Interviewer: The site on our target, a Nudix hydrolase domain-containing protein from Agaricomycetes, mixes aromatic rings, charges of both signs and a serine-rich loop. How does a 69-residue minibinder cover the greasy parts without stranding the polar ones?

The target is: MGTLDRRPPVTERSFGIVLVRPTSPPGTQQSGPNSSSSSFQVLLVHQHLRSGSSPSVSTFIALPKGHMDPDDETPLDAAIRELEEETSLRISRSHILCDGATIRERYTNPKNGKEKENTFWIAGLKEGEGEKLVVQEEEVLKAEWVDAAEACDRVTFKETRLILEEALMLLHRFTSQ

The starting binder is: MSLKERVRALIQEAIDTGKVLEVTPEEAREVIRVLEEFGHRFAPEYRKEGGKLYLDVIADPYLLVFEVV

Structure prediction before any mutation:
């Protein structure tokens, strides 16, 4: 009888990457010894929306992710493959940071009521890597590197901002221990 | 029909048809409340265009557009 509230079971899953790299300062390096979490860029994708009638809104800004394919051996393999498919960037398990920690979000799909869970790993490239980005134009309008502080304000959904904030916190813990 | 029930029907119609639907100011506010209550991931923004007021709602992957009358 109670109000025992249990969320419906997850029936749809996607896997993705919070991909970071060190910020490249402009030609003048005046920064002090404090080069903490604010020194990262994050890879963001601009994904196409299904149409409504708004001339000023055609994309949303999010992290690269997607469903598992039958040939993926693990969810992490799916996340790595989706990153490459959407942005052309290839990484391996050796690029995964923070001891493989994952960040998850759950929400209900407004069309079908299904419960969806997205899982993200944190991965890193070296300074200056990942400059050439080739997107899968059917799904992605463009991909871009964005400074972490700006990225949190740029992503479309508050849930994505929370994922980025947790990722940056984990990066800070693991790099400044 | 309650405000909530009407708004749930409007949201479903916007998803199904992709058409711009008319709402009152109170209905527009209820769209936001309904989406929050049912755990949807969405981003709302009001927009003025051509002397008209719209509520644009991004509810991945859909764009829902309501004209506020």
């Amino acid at each position: 009888m109670g109000t025992l509230d249990r969320r419906p079971p997850v029936t749809e899953r996607s896997f993705g990457i919070v991909l970071v790299r060190p910020t490249s300062p402009p030609g003048t390096q005046q920064s002090g010894p404090n080069s903490s979490s604010s020194s990262f860029q994050v890879l963001l994708v601009h994904q196409h929306l299904r149409s409504g009638s708004s001339p000023s809104v055609s994309t949303f800004i999010a992290l690269p992710k997607g469903h598992m394919d039958p040939d993926d051996e693990t969810p992490l393999d799916a996340a790595i493959r989706e990153l490459e498919e959407e942005t052309s960037l290839r990484i391996s398990r050796s690029h995964i940071l923070c001891d493989g920690a994952t960040i998850r979000e759950r929400y209900t799909n407004p069309k079908n009521g299904k419960e969806k869970e997205n899982t993200f790993w944190i991965a890193g490239l070296k300074e200056g890597e990942g400059e050439k980005l080739v997107v899968q134009e059917e799904e992605v309008l463009k991909a871009e590197w964005v400074d972490a502080a700006e990225a949190c304000d740029r992503v479309t959904f508050k849930e994505t901002r929370l994922i980025l904030e947790e990722a940056l916190m984990l990066l800070h813990r693991f790099t400044s221990q | 029909m309650s405000l909530k029930e009407r708004v749930r029907a409007l949201i479903q119609e916007a998803i199904d048809t992709g058409k711009v639907l008319e709402v009152t100011p109170e209905e527009a506010r209820e769209v936001i409340r309904v989406l929050e209550e049912f755990g949807h991931r969405f981003a709302p923004e009001y927009r003025k265009e051509g002397g008209k007021l719209y509520l644009d709602v991004i509810a991945d992957p859909y764009l829902l557009v309501f004209e506020v009358v």

Designer: Every structure and binding outcome here is computed rather than measured. At the start, the binder's Gly39 and His40 hydrogen-bond to the target's Thr108, and its Arg41 pairs with the target's Glu105. Its Ala43 and Ile58 rest against the target's Thr156 and Phe157. Each mutant is built on, and compared with, the best design so far, the incumbent.

Interviewer: Is V20E/V65E a stronger or weaker binder than the start?

Designer: Far weaker, by prediction. The binder's Val20, in a loop, has no lasting target contact, and its Val65, in the fourth strand, only grazes the target's Ser53. The mutant has no reliable placement. Such sparse contacts don't explain that, though charging two hydrophobic positions might disturb the binder's fold.

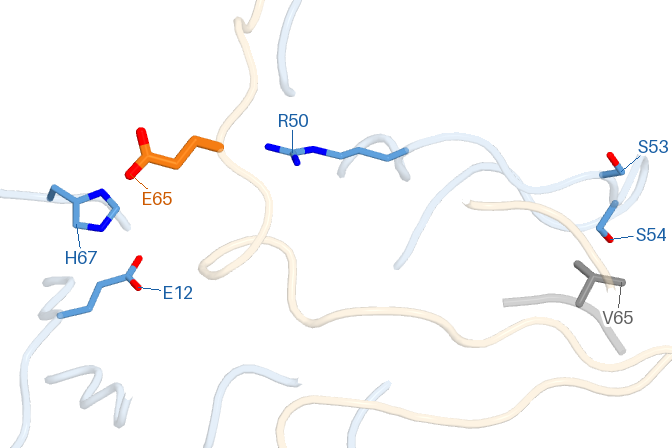
V65E, laid onto the earlier pose, near the target's Arg50, Ser53 and Ser54, with the old side chain gray, the new one orange and target residues blue. Each close-up shows one of several predicted models, with close polar atoms joined by dashes; the text follows the consensus of the predictions, so the two can differ.

Interviewer: Does F38D make it bind better?

Designer: Yes, predicted binding goes up, making this the incumbent. Both side chains, in the binder's second helix, merely brush the target's Thr108, so local contacts don't explain the gain. Elsewhere, the binder's Arg47, Asp56 and Leu63 gain contacts with the target's serine-rich loop, perhaps through a shift in seating.

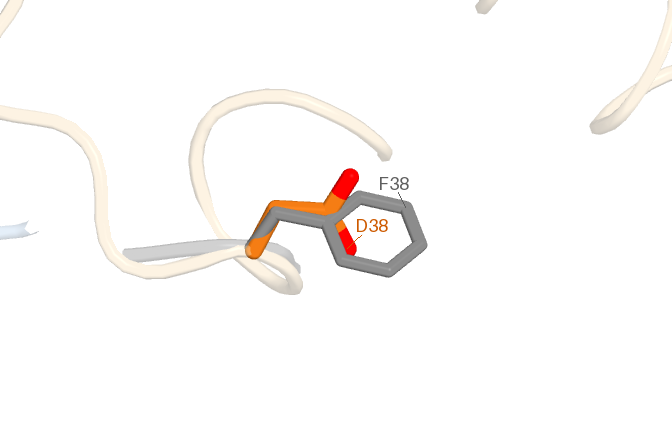
F38D, with no target residue close enough to draw.

Interviewer: Does F42Y/A59L make the association less stable?

Designer: No, it is modelled as more stable, and both edits carry forward. In the binder's second strand, Tyr42 skims the target's Phe157 just as phenylalanine does. In the third, Leu59 packs against the target's Pro110, which alanine hardly reaches. The binder's Glu36 also gains a salt bridge to the target's Lys158, and its Asp38 a backbone hydrogen bond to the target's Thr108. Leucine suits proline's nonpolar ring, but this mutant can't divide the credit.

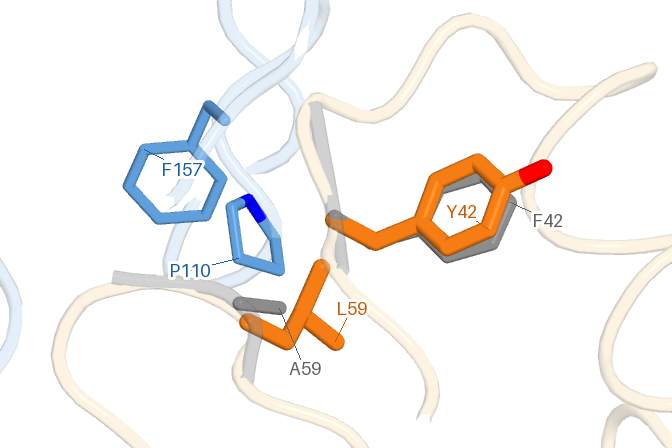
A59L and F42Y with the target's Pro110 and Phe157.

Interviewer: Does P61W retain, exceed or fall short of the incumbent's binding?

Designer: It is predicted to retain it, so the incumbent stays. Tryptophan in this binder loop keeps proline's backbone hydrogen bond to the target's Arg50 and adds packing against the target's Gln47 and Phe60. Among other shifts, the binder's Arg41 loses its salt bridge, so gains and losses may cancel.

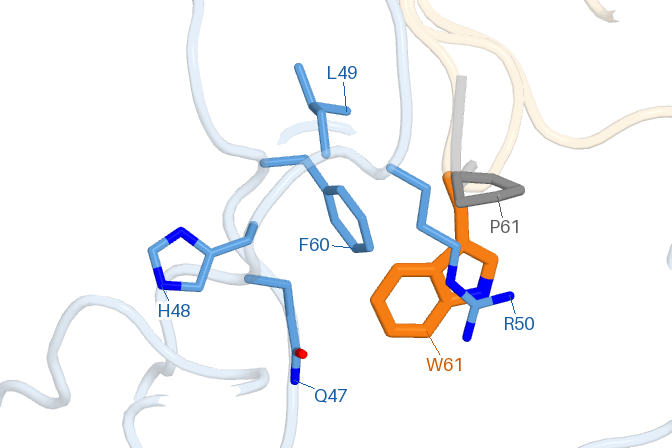
P61W with the target's Gln47, Arg50 and Phe60.

Interviewer: Does D38N/R41Q/L63F do anything to binding?

Designer: Yes, it greatly weakens predicted binding, leaving no dependable pose. In the incumbent, the binder's loop residue Arg41 pairs with the target's Glu105, hydrogen-bonds to its Tyr107 and lies against its Phe157 and Glu159. Glutamine lacks that charge and reach. However, the binder's Asp38 and fourth-strand Leu63, which meets the target's Arg50 and Val57, change too, so the blame is uncertain.

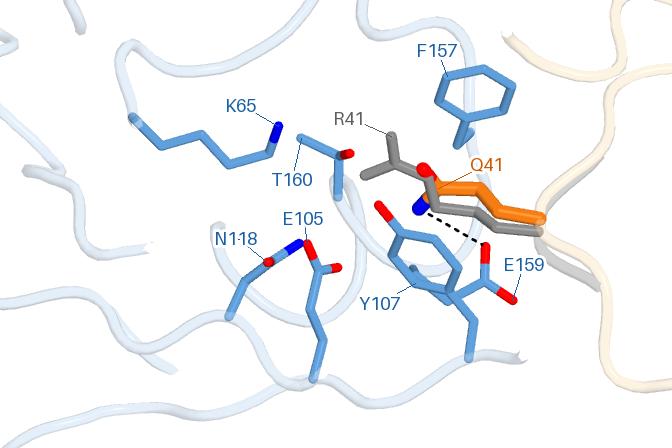
R41Q with the target's Glu105, Tyr107, Phe157 and Glu159.

Interviewer: Does E36G/R41S/L59I strengthen the binder's hold?

Designer: No, the computed hold is far weaker, with no trustworthy pose. Glycine removes the binder's Glu36 salt bridge and may loosen its second helix. Serine can't span what Arg41 does, and isoleucine reshapes the side chain meeting the target's Pro110. I suspect the lost arginine, though it isn't isolated.

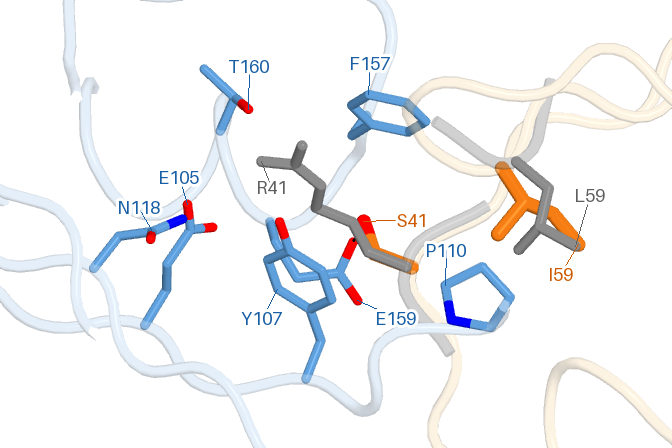
R41S and L59I with the target's Glu105, Tyr107, Pro110 and Phe157.

Interviewer: Which describes D38E/L59R, stronger or weaker?

Designer: Much weaker in the prediction, and no convincing pose emerges. Glutamate keeps the charge of the binder's Asp38 but lengthens it beside the target's Thr108. Arginine replaces the leucine on the target's Pro110 with a positive charge, near the target's Lys111. That looks the harsher change, but either could contribute.

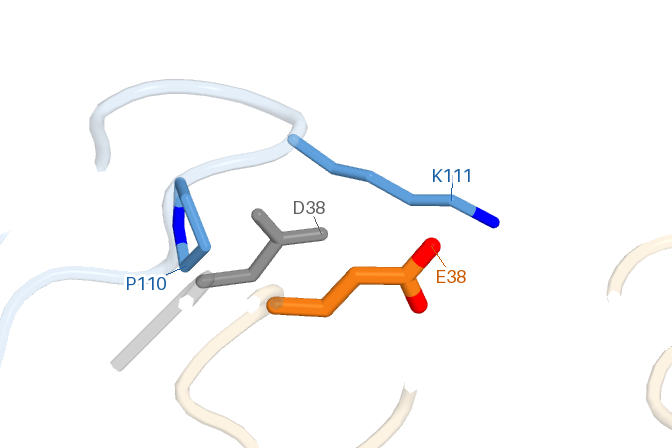
D38E with the target's Pro110 and Lys111.

Interviewer: Does D38F/Y42F/P61E improve binding?

Designer: No, it is expected to bind worse. The binder's Glu61 gains a salt bridge to the target's Arg50, and its Phe42 still skims the target's Phe157. But its Phe38 lacks the backbone hydrogen bond to the target's Thr108, its Glu36 loses its salt bridge, and its Asp60 loses aromatic packing. Undoing the favorable F38D plausibly contributes, and a new salt bridge is no guarantee of a better design.

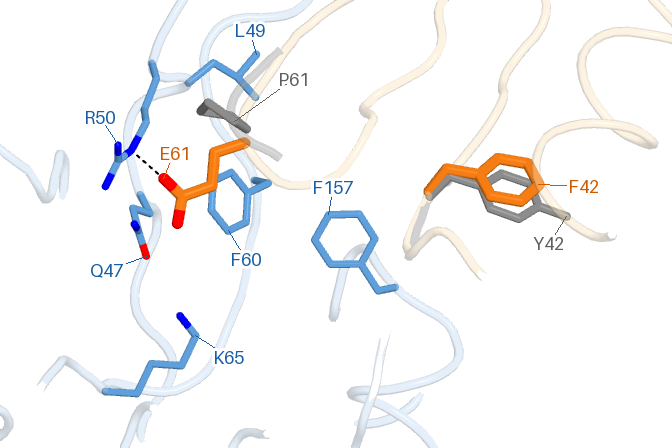
P61E and Y42F with the target's Arg50, Phe60 and Phe157.

Interviewer: Is the association less stable with A43L/D56E?

Designer: Yes, far less stable as modelled. Ala43, in the binder's second strand, fits against the target's Thr156 and Phe157, whereas leucine keeps only Thr156. In the third strand, Glu56 hydrogen-bonds to the target's Ser54 instead of Ser56. Leucine may be too bulky, although the redirected bond could matter too.

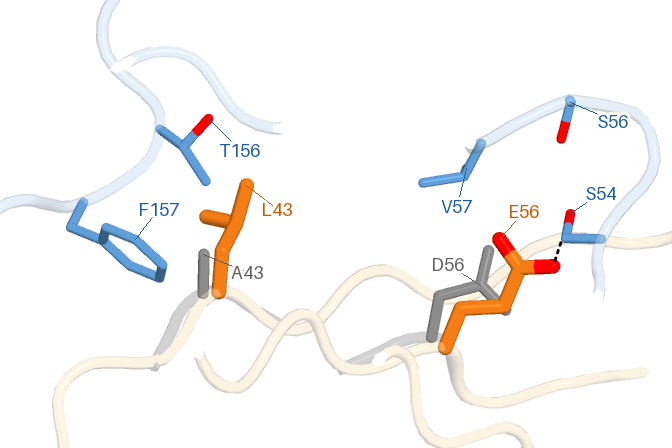
A43L and D56E with the target's Ser54, Ser56, Thr156 and Phe157.

Interviewer: Does S2T exceed the incumbent, match it or fall short?

Designer: It matches it in predicted binding and isn't adopted. Neither small hydroxyl side chain, in the loop at the binder's amino terminus, makes lasting contact with the target.

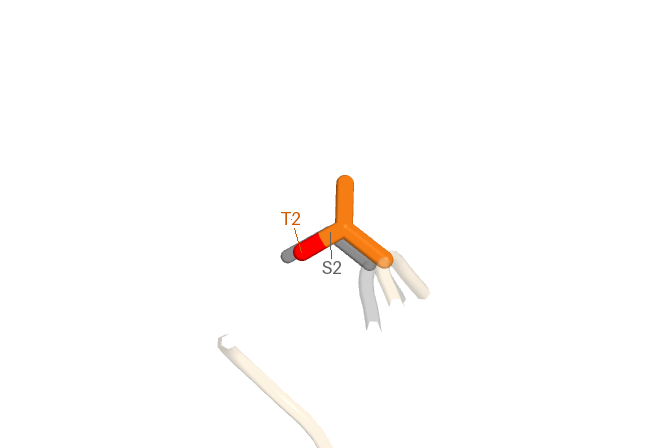
S2T, with no target residue near enough to show.

Interviewer: Does S2T/Y42F have any effect?

Designer: Not really, it is computed as neutral, and the incumbent stands. The binder's Thr2 stays clear, and its Phe42 grazes the target's Phe157 as tyrosine does. Its Pro61 gains contact with the target's Lys111, while its Glu36 salt bridge disappears. That bridge and the tyrosine hydroxyl both seem dispensable, which points to Leu59 for the earlier F42Y/A59L gain.

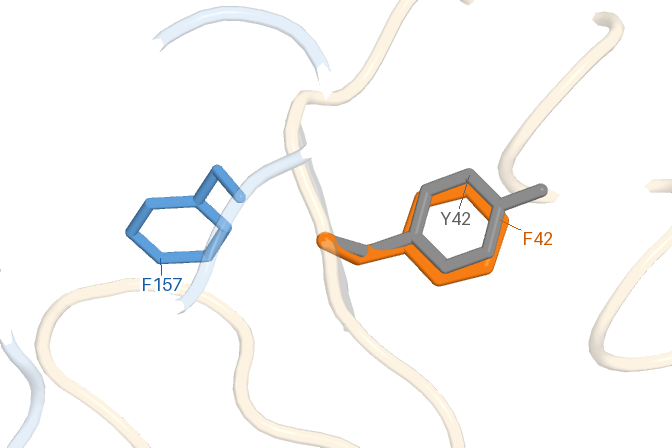
Y42F with the target's Phe157.

Interviewer: Does Q12R/A43E tighten the grip?

Designer: No, the predicted grip is far weaker. In the binder's first helix, Arg12 hydrogen-bonds to the backbone of the target's Pro110 and Lys111, where glutamine has no steady partner. But the binder's Glu43 loses the target's Phe157, and its Arg41 loses the bond to the target's Tyr107. Leucine and glutamate both forfeit that ring, suggesting position 43 needs to stay small, though neither comes alone.

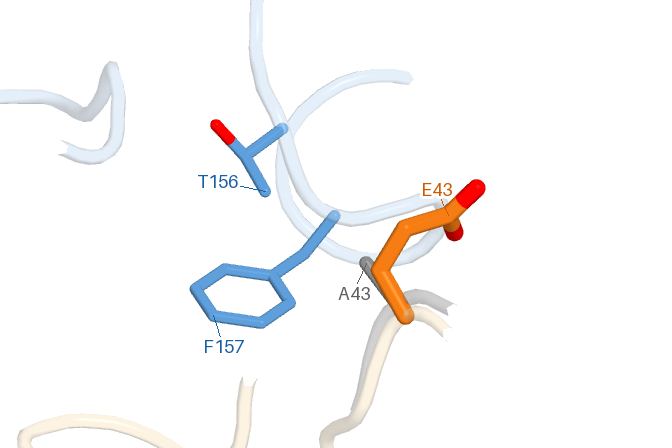
A43E with the target's Thr156 and Phe157.

Interviewer: Is S2T/E45N/P61V the stronger binder or the weaker?

Designer: The stronger, by prediction, and it becomes the incumbent. The binder's positions 2 and 45, the latter in its second strand, lack steady target contacts before and after. Its Val61 keeps the backbone bond to the target's Arg50 and adds packing on the target's Phe60, which the binder's Asp60 gives up. In the first helix, Ile15 gains the target's Ser51 and Pro110, and Asp16 pairs with the target's Lys111. Tryptophan and glutamate also reach Phe60 without an improvement, so that contact alone is no explanation. Valine may seat the loop better, but E45N could contribute.

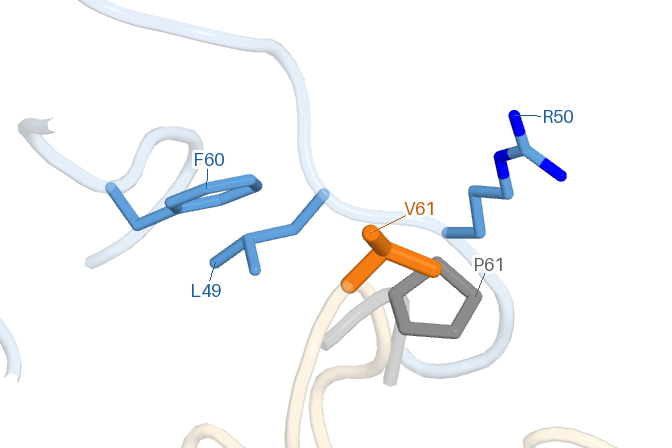
P61V with the target's Leu49, Arg50 and Phe60.

Interviewer: Does L59D help it bind?

Designer: No, modelled binding is far worse. The binder's Asp59 still lies against the target's Pro110, and its Asp60 gains a hydrogen bond to the target's Tyr107. However, its Ile15 and Tyr62 lose the target's Ser51, and its Ile58 loses the target's Thr156. This edit stands alone, and the likely cost is pressing a carboxylate against a nonpolar ring that can't replace its water.

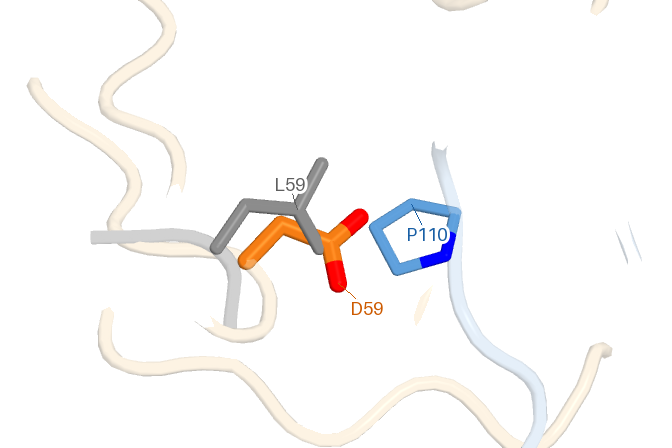
L59D with the target's Pro110.

Interviewer: Does D38Q/R41L/L59I destabilize the association?

Designer: Yes, severely in the prediction, with no credible pose. The binder's Gln38 drops a charge beside the target's Thr108, and its Ile59 changes the shape offered to the target's Pro110. Leucine can mimic the greasy stem of the binder's Arg41, but can't pair with the target's Glu105. Every replacement of that arginine so far accompanies a collapse, always alongside other edits.

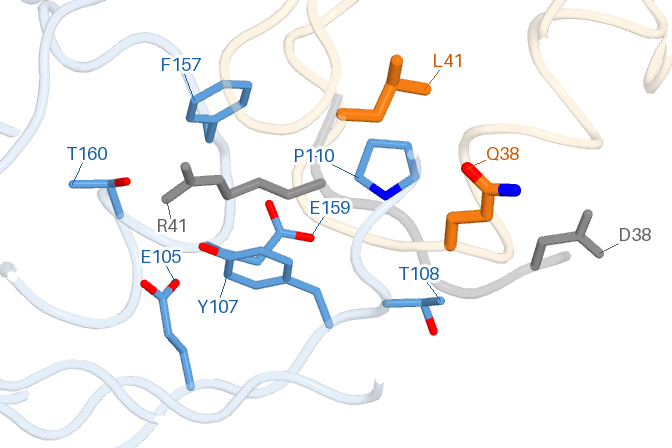
R41L and D38Q, laid onto the earlier pose, with the target's Glu105, Tyr107, Thr108 and Phe157.

Interviewer: Does R47N retain the incumbent's binding?

Designer: It falls short, as computed. Arg47, in the binder's second strand, lightly touches the target's Ser54 and Ser56, while the shorter asparagine holds no steady contact. Reach or charge may matter, though such faint contacts explain little.

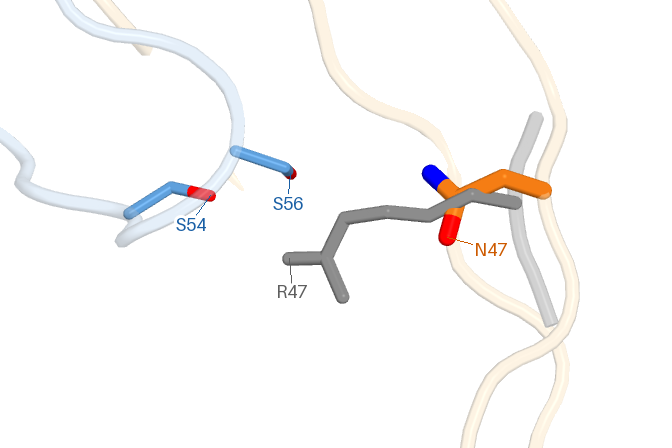
R47N with the target's Ser54 and Ser56.

Interviewer: Does Y42F/V65E change binding at all?

Designer: Yes, it weakens predicted binding. The binder's Phe42 still brushes the target's Phe157, and its Glu65 grazes the target's Ser56 rather than Ser53. Its Ile15 loses the bond to the target's Ser51, and its Ile58 loses the target's Val57. Since Y42F looks neutral in an earlier background, glutamate is the likelier cause, perhaps by unsettling the fourth strand.

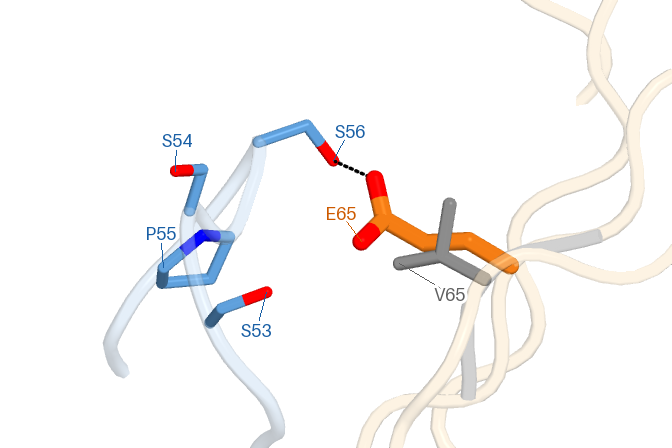
V65E with the target's Ser53, Ser54, Pro55 and Ser56.

Interviewer: Which design comes out best overall?

Designer: The one carrying S2T/F38D/F42Y/E45N/A59L/P61V. It is predicted to bind far better than the start, with a confidently modelled interface.

Its sequence is: MTLKERVRALIQEAIDTGKVLEVTPEEAREVIRVLEEDGHRYAPNYRKEGGKLYLDVILDVYLLVFEVV

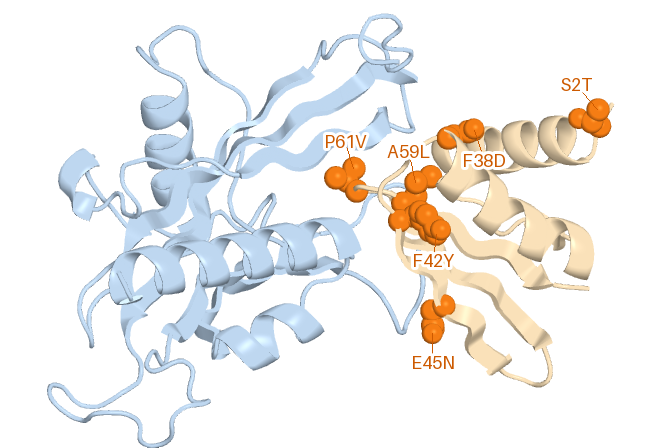
The whole final complex, with the target pale blue, the binder pale orange and side chains that differ from the start as orange spheres.

Interviewer: So what does this target want from a binder?

Designer: The predictions favor a binder whose Asp38, Gly39 and His40 hydrogen-bond to the target's Thr108, followed by a long, positive Arg41 reaching the target's Glu105 and Tyr107. They favor a small Ala43 and a hydrophobic Ile58 against the target's Thr156 and Phe157, and a nonpolar Leu59 on its Pro110. Along the target's loop around Arg50, they favor backbone hydrogen bonds and packing from the binder's Val61 and Leu63, with Tyr62 packing beside them and Arg47 kept nearby. The binder's position 2 accepts serine or threonine, and position 42 phenylalanine or tyrosine.

The clearest things to avoid in the binder are aspartate at 59, phenylalanine at 38 and asparagine at 47. On the evidence of combined edits, the predictions also discourage replacing Arg41, enlarging Ala43 or putting a charge at 65.